Mutations in a minibinder against the translational regulator CsrA

The target was the translational regulator CsrA from Bacillaceae.

Target sequence: MLIVGREIGQSVIIGDDIKVTVLQIQYKLKVDIDAPKNIRISYEKQITPRINQLKKRAQIIGETIAIGEDIKVTILQTESGLLRYAIDAPKEISIYREELINNRSLHKHNCLPTF

Starting binder sequence: SEEEKESNRIIDDLLDIADKFNIDLWINDDGSINVTFYEGIYTVLTFRLTPKGRVIIVVRRDSSRVREALRELLRIARKFRKPVEVRFEPLPEQ

All structures and affinities described here were predicted, and none was measured by experiment.

Mutant 1. Changing Leu25 to Tyr in the first strand of the starting binder, the initial template, decreased predicted affinity. Both residues formed a backbone hydrogen bond with target Ile3 and packed against it. However, the binder shifted, its Asn22 lost contact with target Gly5 and Arg6, and its Asp29 lost a salt bridge to target Lys91. The larger ring may have been hard to accommodate.

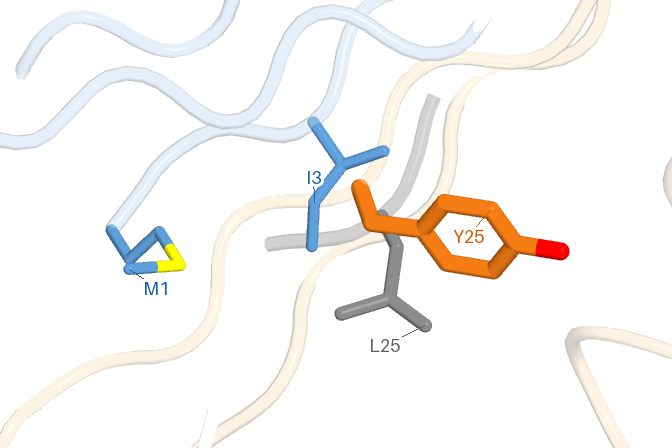
Leu25 to Tyr beside target Met1 and Ile3, with the old side chain gray, the new one orange and target residues blue. Here and below, any dashes link polar atoms that lie close in one sampled model; the text follows the consensus of the predictions, so the two can differ.

Mutant 2. Asp12 to Leu and Leu15 to His, made together in the binder's first helix, lowered predicted affinity. Position 12 exchanged a salt bridge and a backbone hydrogen bond with target Arg57 for simple packing. His15 kept the leucine's contact with target Leu54 and also reached target Arg84 as the binder moved. The lost charge pair was a plausible cost, but neither mutation could be blamed alone.

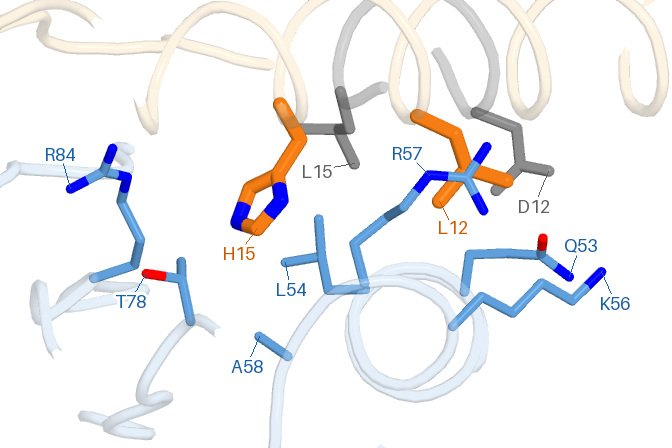
Asp12 to Leu and Leu15 to His, with target residues including Leu54, Arg57 and Arg84.

Mutant 3. Leu15 to Asp left predicted affinity about the same, and the template was retained. The binder shifted, and packing against target Leu54 gave way to a salt bridge with target Arg84. With both a hydrophobic and a basic partner nearby, one kind of interaction apparently compensated for the other.

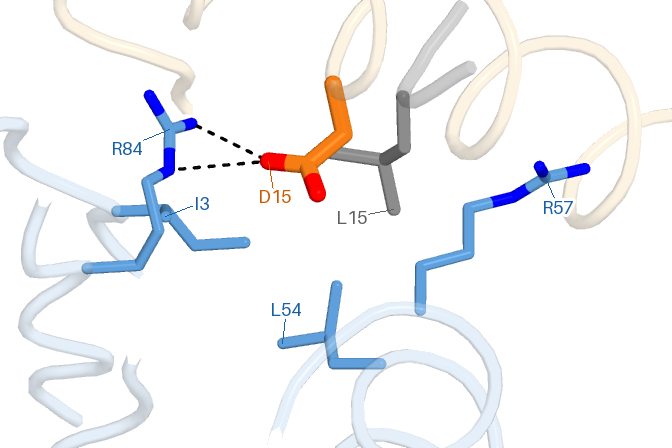
Leu15 to Asp among target Ile3, Leu54, Arg57 and Arg84.

Mutant 4. With Asp24 to Ile in the binder's first strand, predicted affinity was essentially unchanged. The aspartate had formed a hydrogen bond to the backbone of target Gly5 and a salt bridge with target Arg97; isoleucine instead lay against target Arg97 and Leu112. This packing, with a new salt bridge from binder Asp19 to target Arg84, may have offset the polar losses. The mutation was not kept.

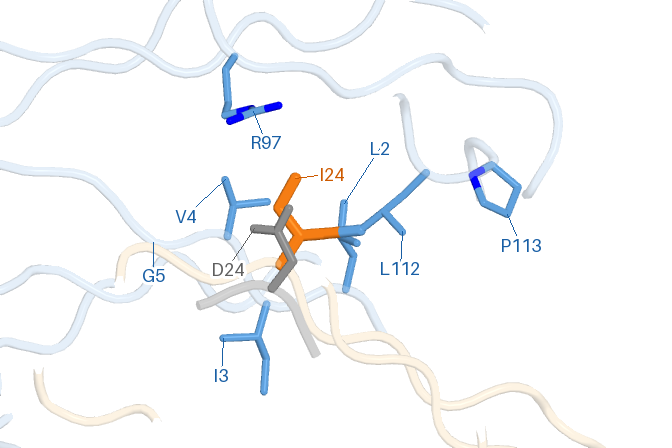
Asp24 to Ile, with target residues including Gly5, Arg97 and Leu112.

Mutant 5. Ile76 to Leu, in the binder's second helix, greatly increased predicted affinity, and this mutant became the template. Neither residue made a lasting contact with the target, and binder Asn22 even lost its hydrogen bond to target Arg6, so the contacts did not explain the gain. Better packing within the binder was one possibility.

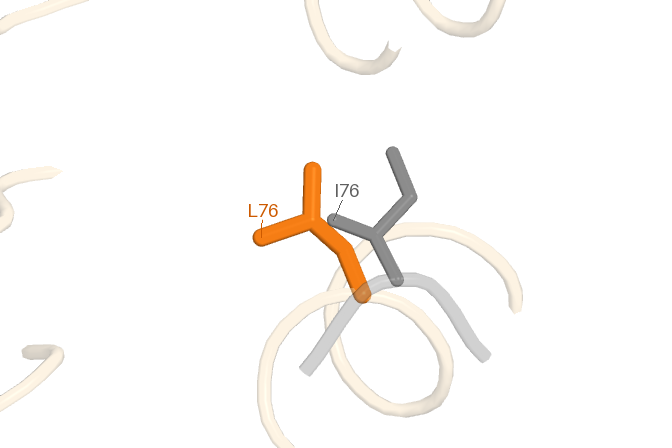
Ile76 to Leu, with no target residue near enough to be drawn.

Mutant 6. Predicted affinity fell when the new template received Leu15 to Ile. Both isomers touched target Leu54 and Arg57, but binder Asp12, one turn away, lost its salt bridge and backbone hydrogen bond to that arginine. Isoleucine branches closer to the backbone and favors helices less than leucine, which may have disturbed this stretch.

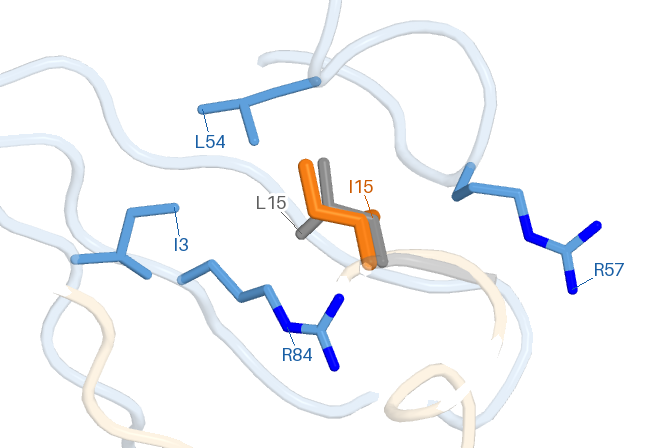
Leu15 to Ile beside target Ile3, Leu54, Arg57 and Arg84.

Mutant 7. Leu25 to Ile combined with Trp26 to Leu, both in the binder's first strand, increased predicted affinity, and the pair was carried forward. Ile25 preserved the backbone hydrogen bond and packing with target Ile3. Position 26 stayed against target Leu2 while trading target Pro113 for Asn110. As the binder repositioned, its Leu15 moved from target Arg57 to Arg84, and its Asp19 replaced Asp12 in a salt bridge with target Arg57. The benefit could not be assigned to either mutation separately.

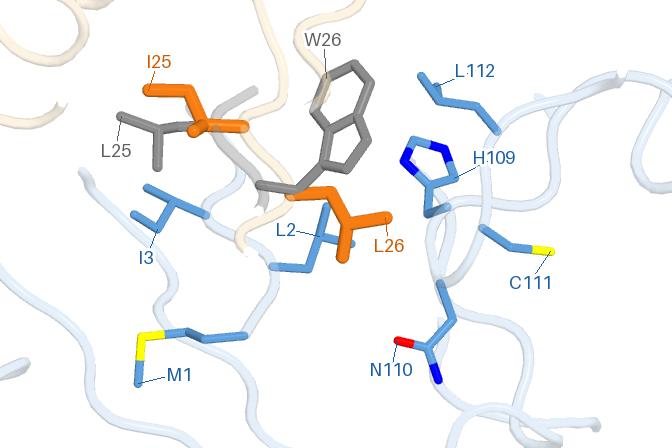
Leu25 to Ile and Trp26 to Leu, with target residues including Leu2, Ile3 and Asn110.

Mutant 8. Tyr38 to Ile in the binder's second strand, together with Glu89 to Val in a loop, decreased predicted affinity. Tyrosine had spanned target Arg97 and Leu100, whereas isoleucine reached only Arg97, and binder Ile25 no longer packed against target Ile3. Position 89 had no stable target contact in either form. Loss of the broad ring was the likelier cause, although it was not isolated.

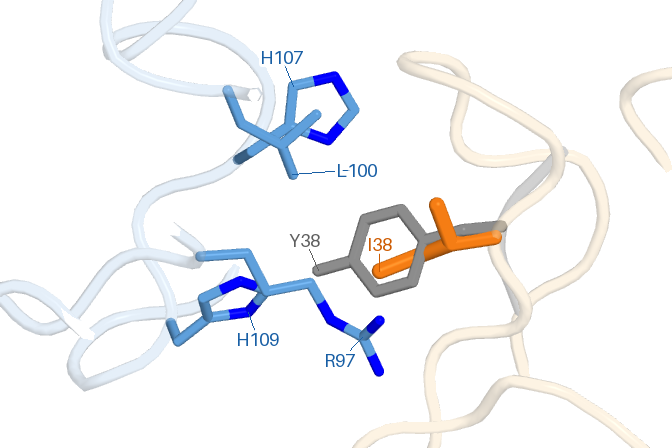
Tyr38 to Ile near target Arg97, Leu100, His107 and His109.

Mutant 9. Ile25 to Trp produced a large decrease in predicted affinity. The backbone hydrogen bond and packing with target Ile3 survived, but binder Leu15 and Asp19 both lost their interactions with target Arg84. Taken with the earlier tyrosine, this suggested that a bulky ring at position 25 was accommodated at the expense of contacts elsewhere.

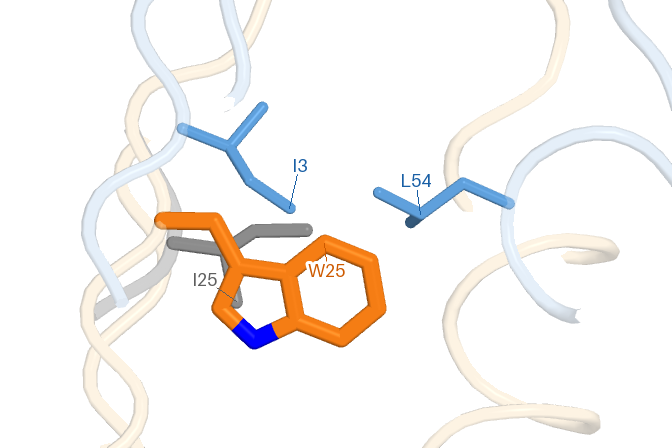
Ile25 to Trp beside target Ile3 and Leu54.

Mutant 10. Ile25 to Ala reduced predicted affinity. Alanine still touched target Ile3 and paired with its backbone, while binder Asp19 lost its salt bridge to target Arg57. A methyl group buries little surface, so the results at position 25 pointed to a preference for an aliphatic side chain of intermediate size.

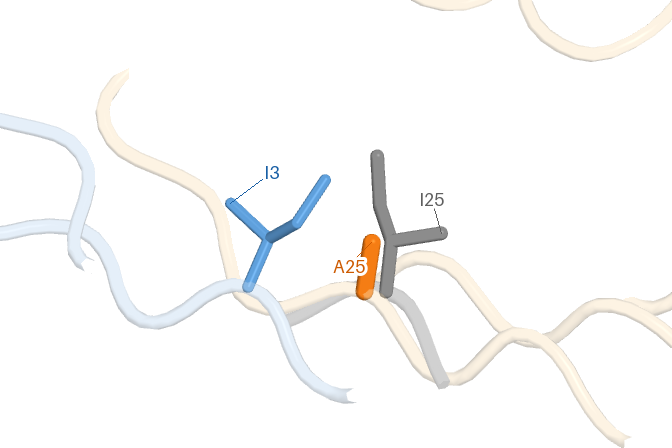
Ile25 to Ala next to target Ile3.

Mutant 11. After Leu26 to Glu, predicted affinity held steady and the template stood. The binder shifted, and glutamate remained against target Leu2 but gave up the contact with target Asn110. Its methylene groups probably supplied enough packing, and the tolerance of a charge suggested a partly exposed site.

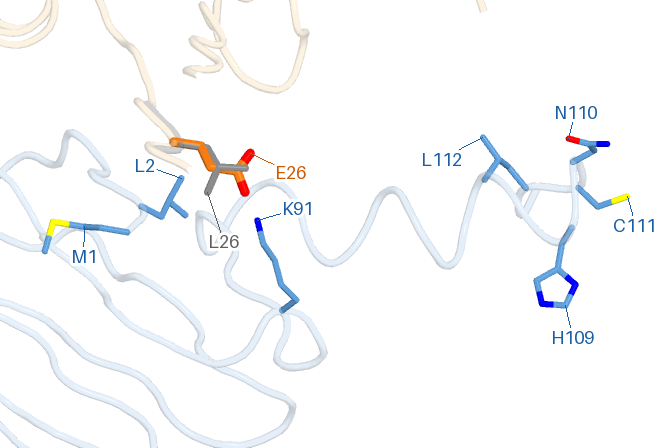
Leu26 to Glu, with target residues including Leu2, Lys91 and Asn110.

Mutant 12. Tyr38 to Lys sharply decreased predicted affinity. Lysine still lay against target Arg97, but it placed a positive charge beside that arginine and lacked the tyrosine's contact with target Leu100. The binder moved, and its first helix lost interactions with target Arg84 and Arg57. Charge repulsion probably compounded the loss of the ring.

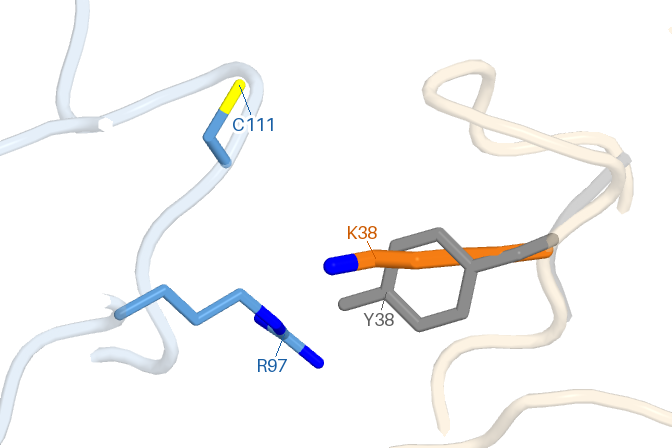
Tyr38 to Lys near target Arg97 and Cys111, with the old binder superimposed on the new pose.

Mutant 13. Ile27 to Leu, in the binder's first strand, made no appreciable difference to predicted affinity and was not adopted. The backbone hydrogen bond with target Met1 and packing against target Arg50 persisted. Leucine added a contact with target Ile3, while binder Asn8 lost its hydrogen bond to target Arg50, and these changes may have cancelled.

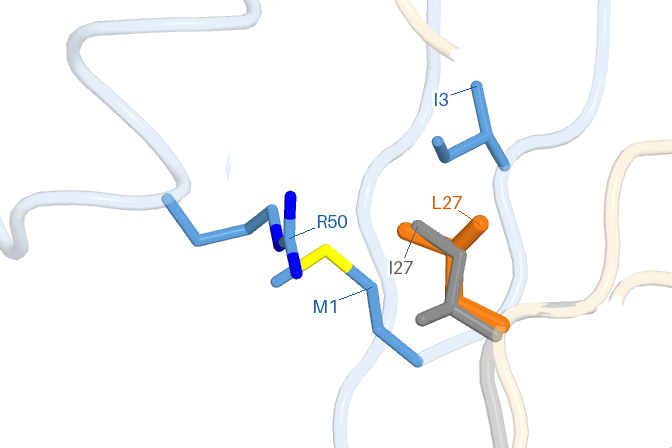
Ile27 to Leu among target Met1, Ile3 and Arg50.

Mutant 14. With Leu15 to Tyr, predicted affinity dropped steeply. Tyrosine kept the contact with target Leu54 and the backbone hydrogen bond to target Arg84, but packed against target Ile3 and Gln53 in place of that arginine. Binder Asp19 also lost its salt bridge to target Arg57. Touching more residues did not mean a better fit, perhaps because the ring crowded the space between helix and target.

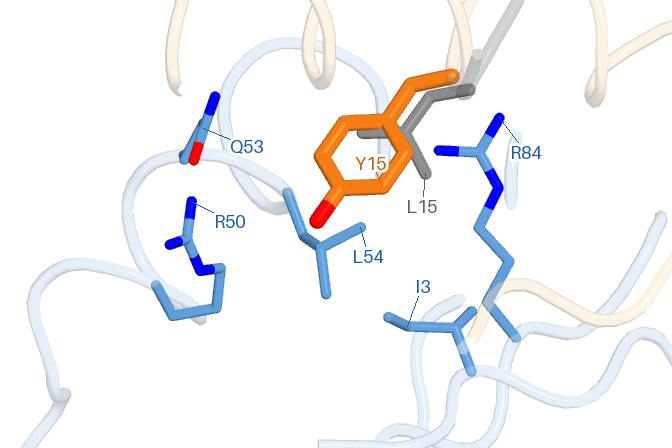
Leu15 to Tyr among target Ile3, Arg50, Gln53, Leu54 and Arg84.

Mutant 15. Asp16 to Asn in the binder's first helix and Leu26 to Met in its first strand together left predicted affinity much as it was, and neither was kept. Salt bridges from position 16 to target Lys56 and Arg57 gave way to a hydrogen bond with Arg57. Methionine retained the contact with target Leu2 but not Asn110. Unless the mutations offset each other, the charge at position 16 was dispensable.

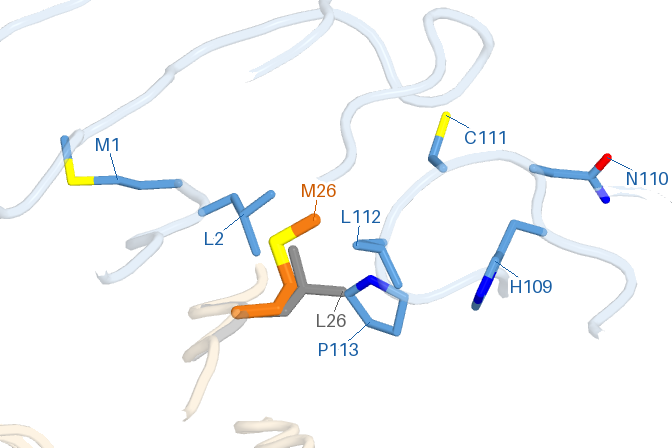
Leu26 to Met, with target residues including Leu2, Asn110 and Leu112.

Mutant 16. Pairing Leu26 to Glu with Arg60 to Asp, in a binder loop, gave about the same predicted affinity as the template, which was retained. Glu26 again kept target Leu2 and lost Asn110. Arg60 had only grazed target Phe115, and aspartate made no persistent contact, so the charge reversal seemed too peripheral to matter.

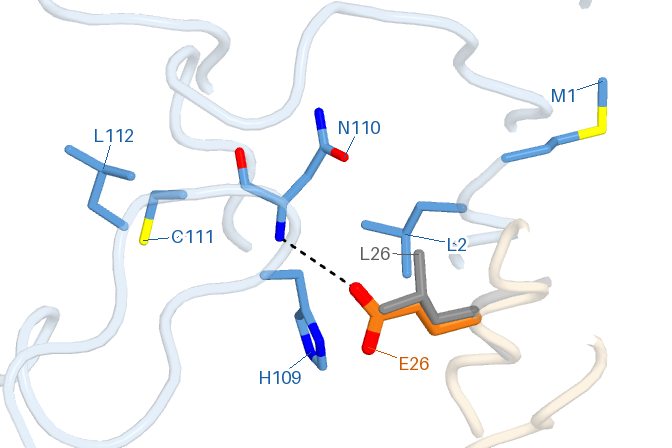
Leu26 to Glu, with target residues including Met1, Leu2 and Asn110.

Mutant 17. Ile41 to Gly in a binder loop and Thr43 to Val in the third strand jointly decreased predicted affinity. Ile41 had rested on target Glu99 and Leu100 and made a backbone hydrogen bond to target His107; glycine merely brushed Leu100. Valine, lacking a hydroxyl, lost the threonine's hydrogen bond to target His107, and the binder shifted. Either loss could have contributed.

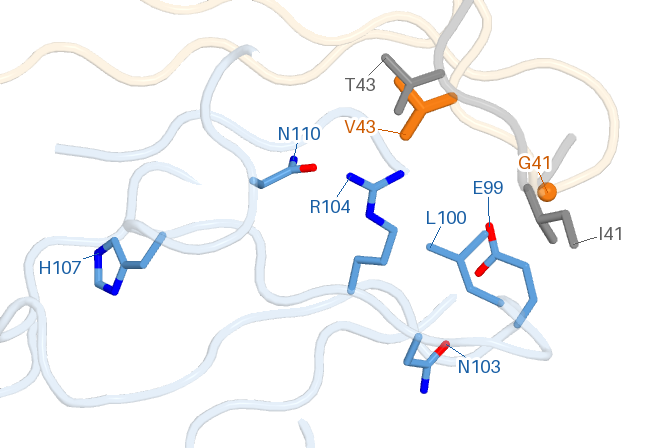
Ile41 to Gly and Thr43 to Val, with target residues including Glu99, Leu100 and His107.

Mutant 18. Ile23 to Pro, in the loop between the binder's first helix and first strand, increased predicted affinity and entered the template. Proline lost the isoleucine's backbone hydrogen bond to target Arg97 and made only glancing contacts with target Ile3, Gly5 and Arg97. Binder Asn22, however, gained a backbone hydrogen bond to that arginine and packing against target Gly5. The rigid ring may have held the loop in a shape that presented its neighbor better.

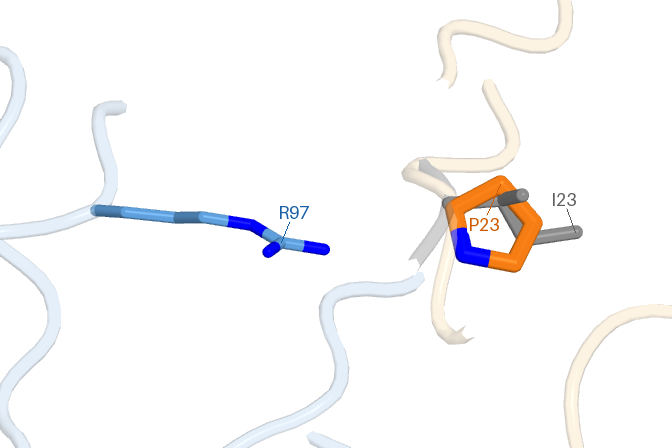
Ile23 to Pro beside target Arg97.

Mutant 18 ranked highest in the series. It carried Ile23 to Pro, Leu25 to Ile, Trp26 to Leu and Ile76 to Leu, with a confidently modelled interface and a predicted affinity far above that of the starting binder.

Final binder sequence: SEEEKESNRIIDDLLDIADKFNPDILINDDGSINVTFYEGIYTVLTFRLTPKGRVIIVVRRDSSRVREALRELLRLARKFRKPVEVRFEPLPEQ

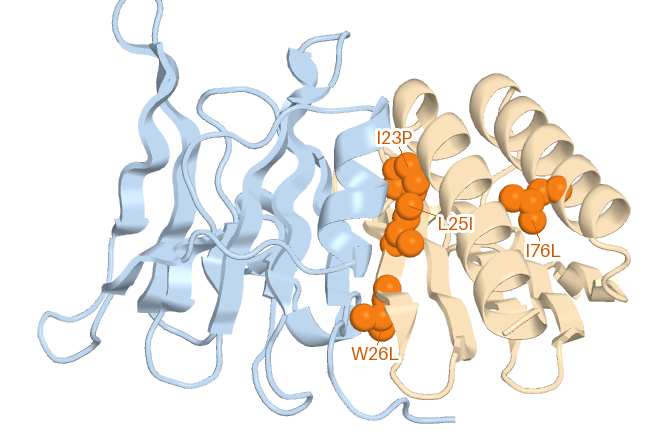
The final complex, with the target pale blue, the binder pale orange and side chains that differ from the start as orange spheres.

Overall, the predictions favored a binder whose first strand paired with the backbone of target Ile3 and Met1 through positions 25 and 27. Position 25 did best with a medium aliphatic side chain, and position 27 accepted isoleucine or leucine. Between them, position 26 tolerated leucine, methionine or glutamate against target Leu2. Proline was favored at position 23, as was leucine at position 76, away from the interface.

Along the binder's first helix, the favored arrangement placed Leu15 against target Leu54 and Arg84, although aspartate there scored similarly in the starting design. Binder Asp16 and Asp19 paired with target Arg57 and Arg84, while binder Asn8 and Asp12 made hydrogen bonds to target Arg50 and Gln53. Elsewhere, the predictions favored the ring of binder Tyr38 over target Arg97 and Leu100, supported by the hydrophobic Ile41 and a hydrogen bond from Thr43 to target His107. They disfavored aromatic rings at binder positions 15 and 25, isoleucine at 15, alanine at 25, a positive charge at 38, and the joint loss of the side chain at 41 and the hydroxyl at 43.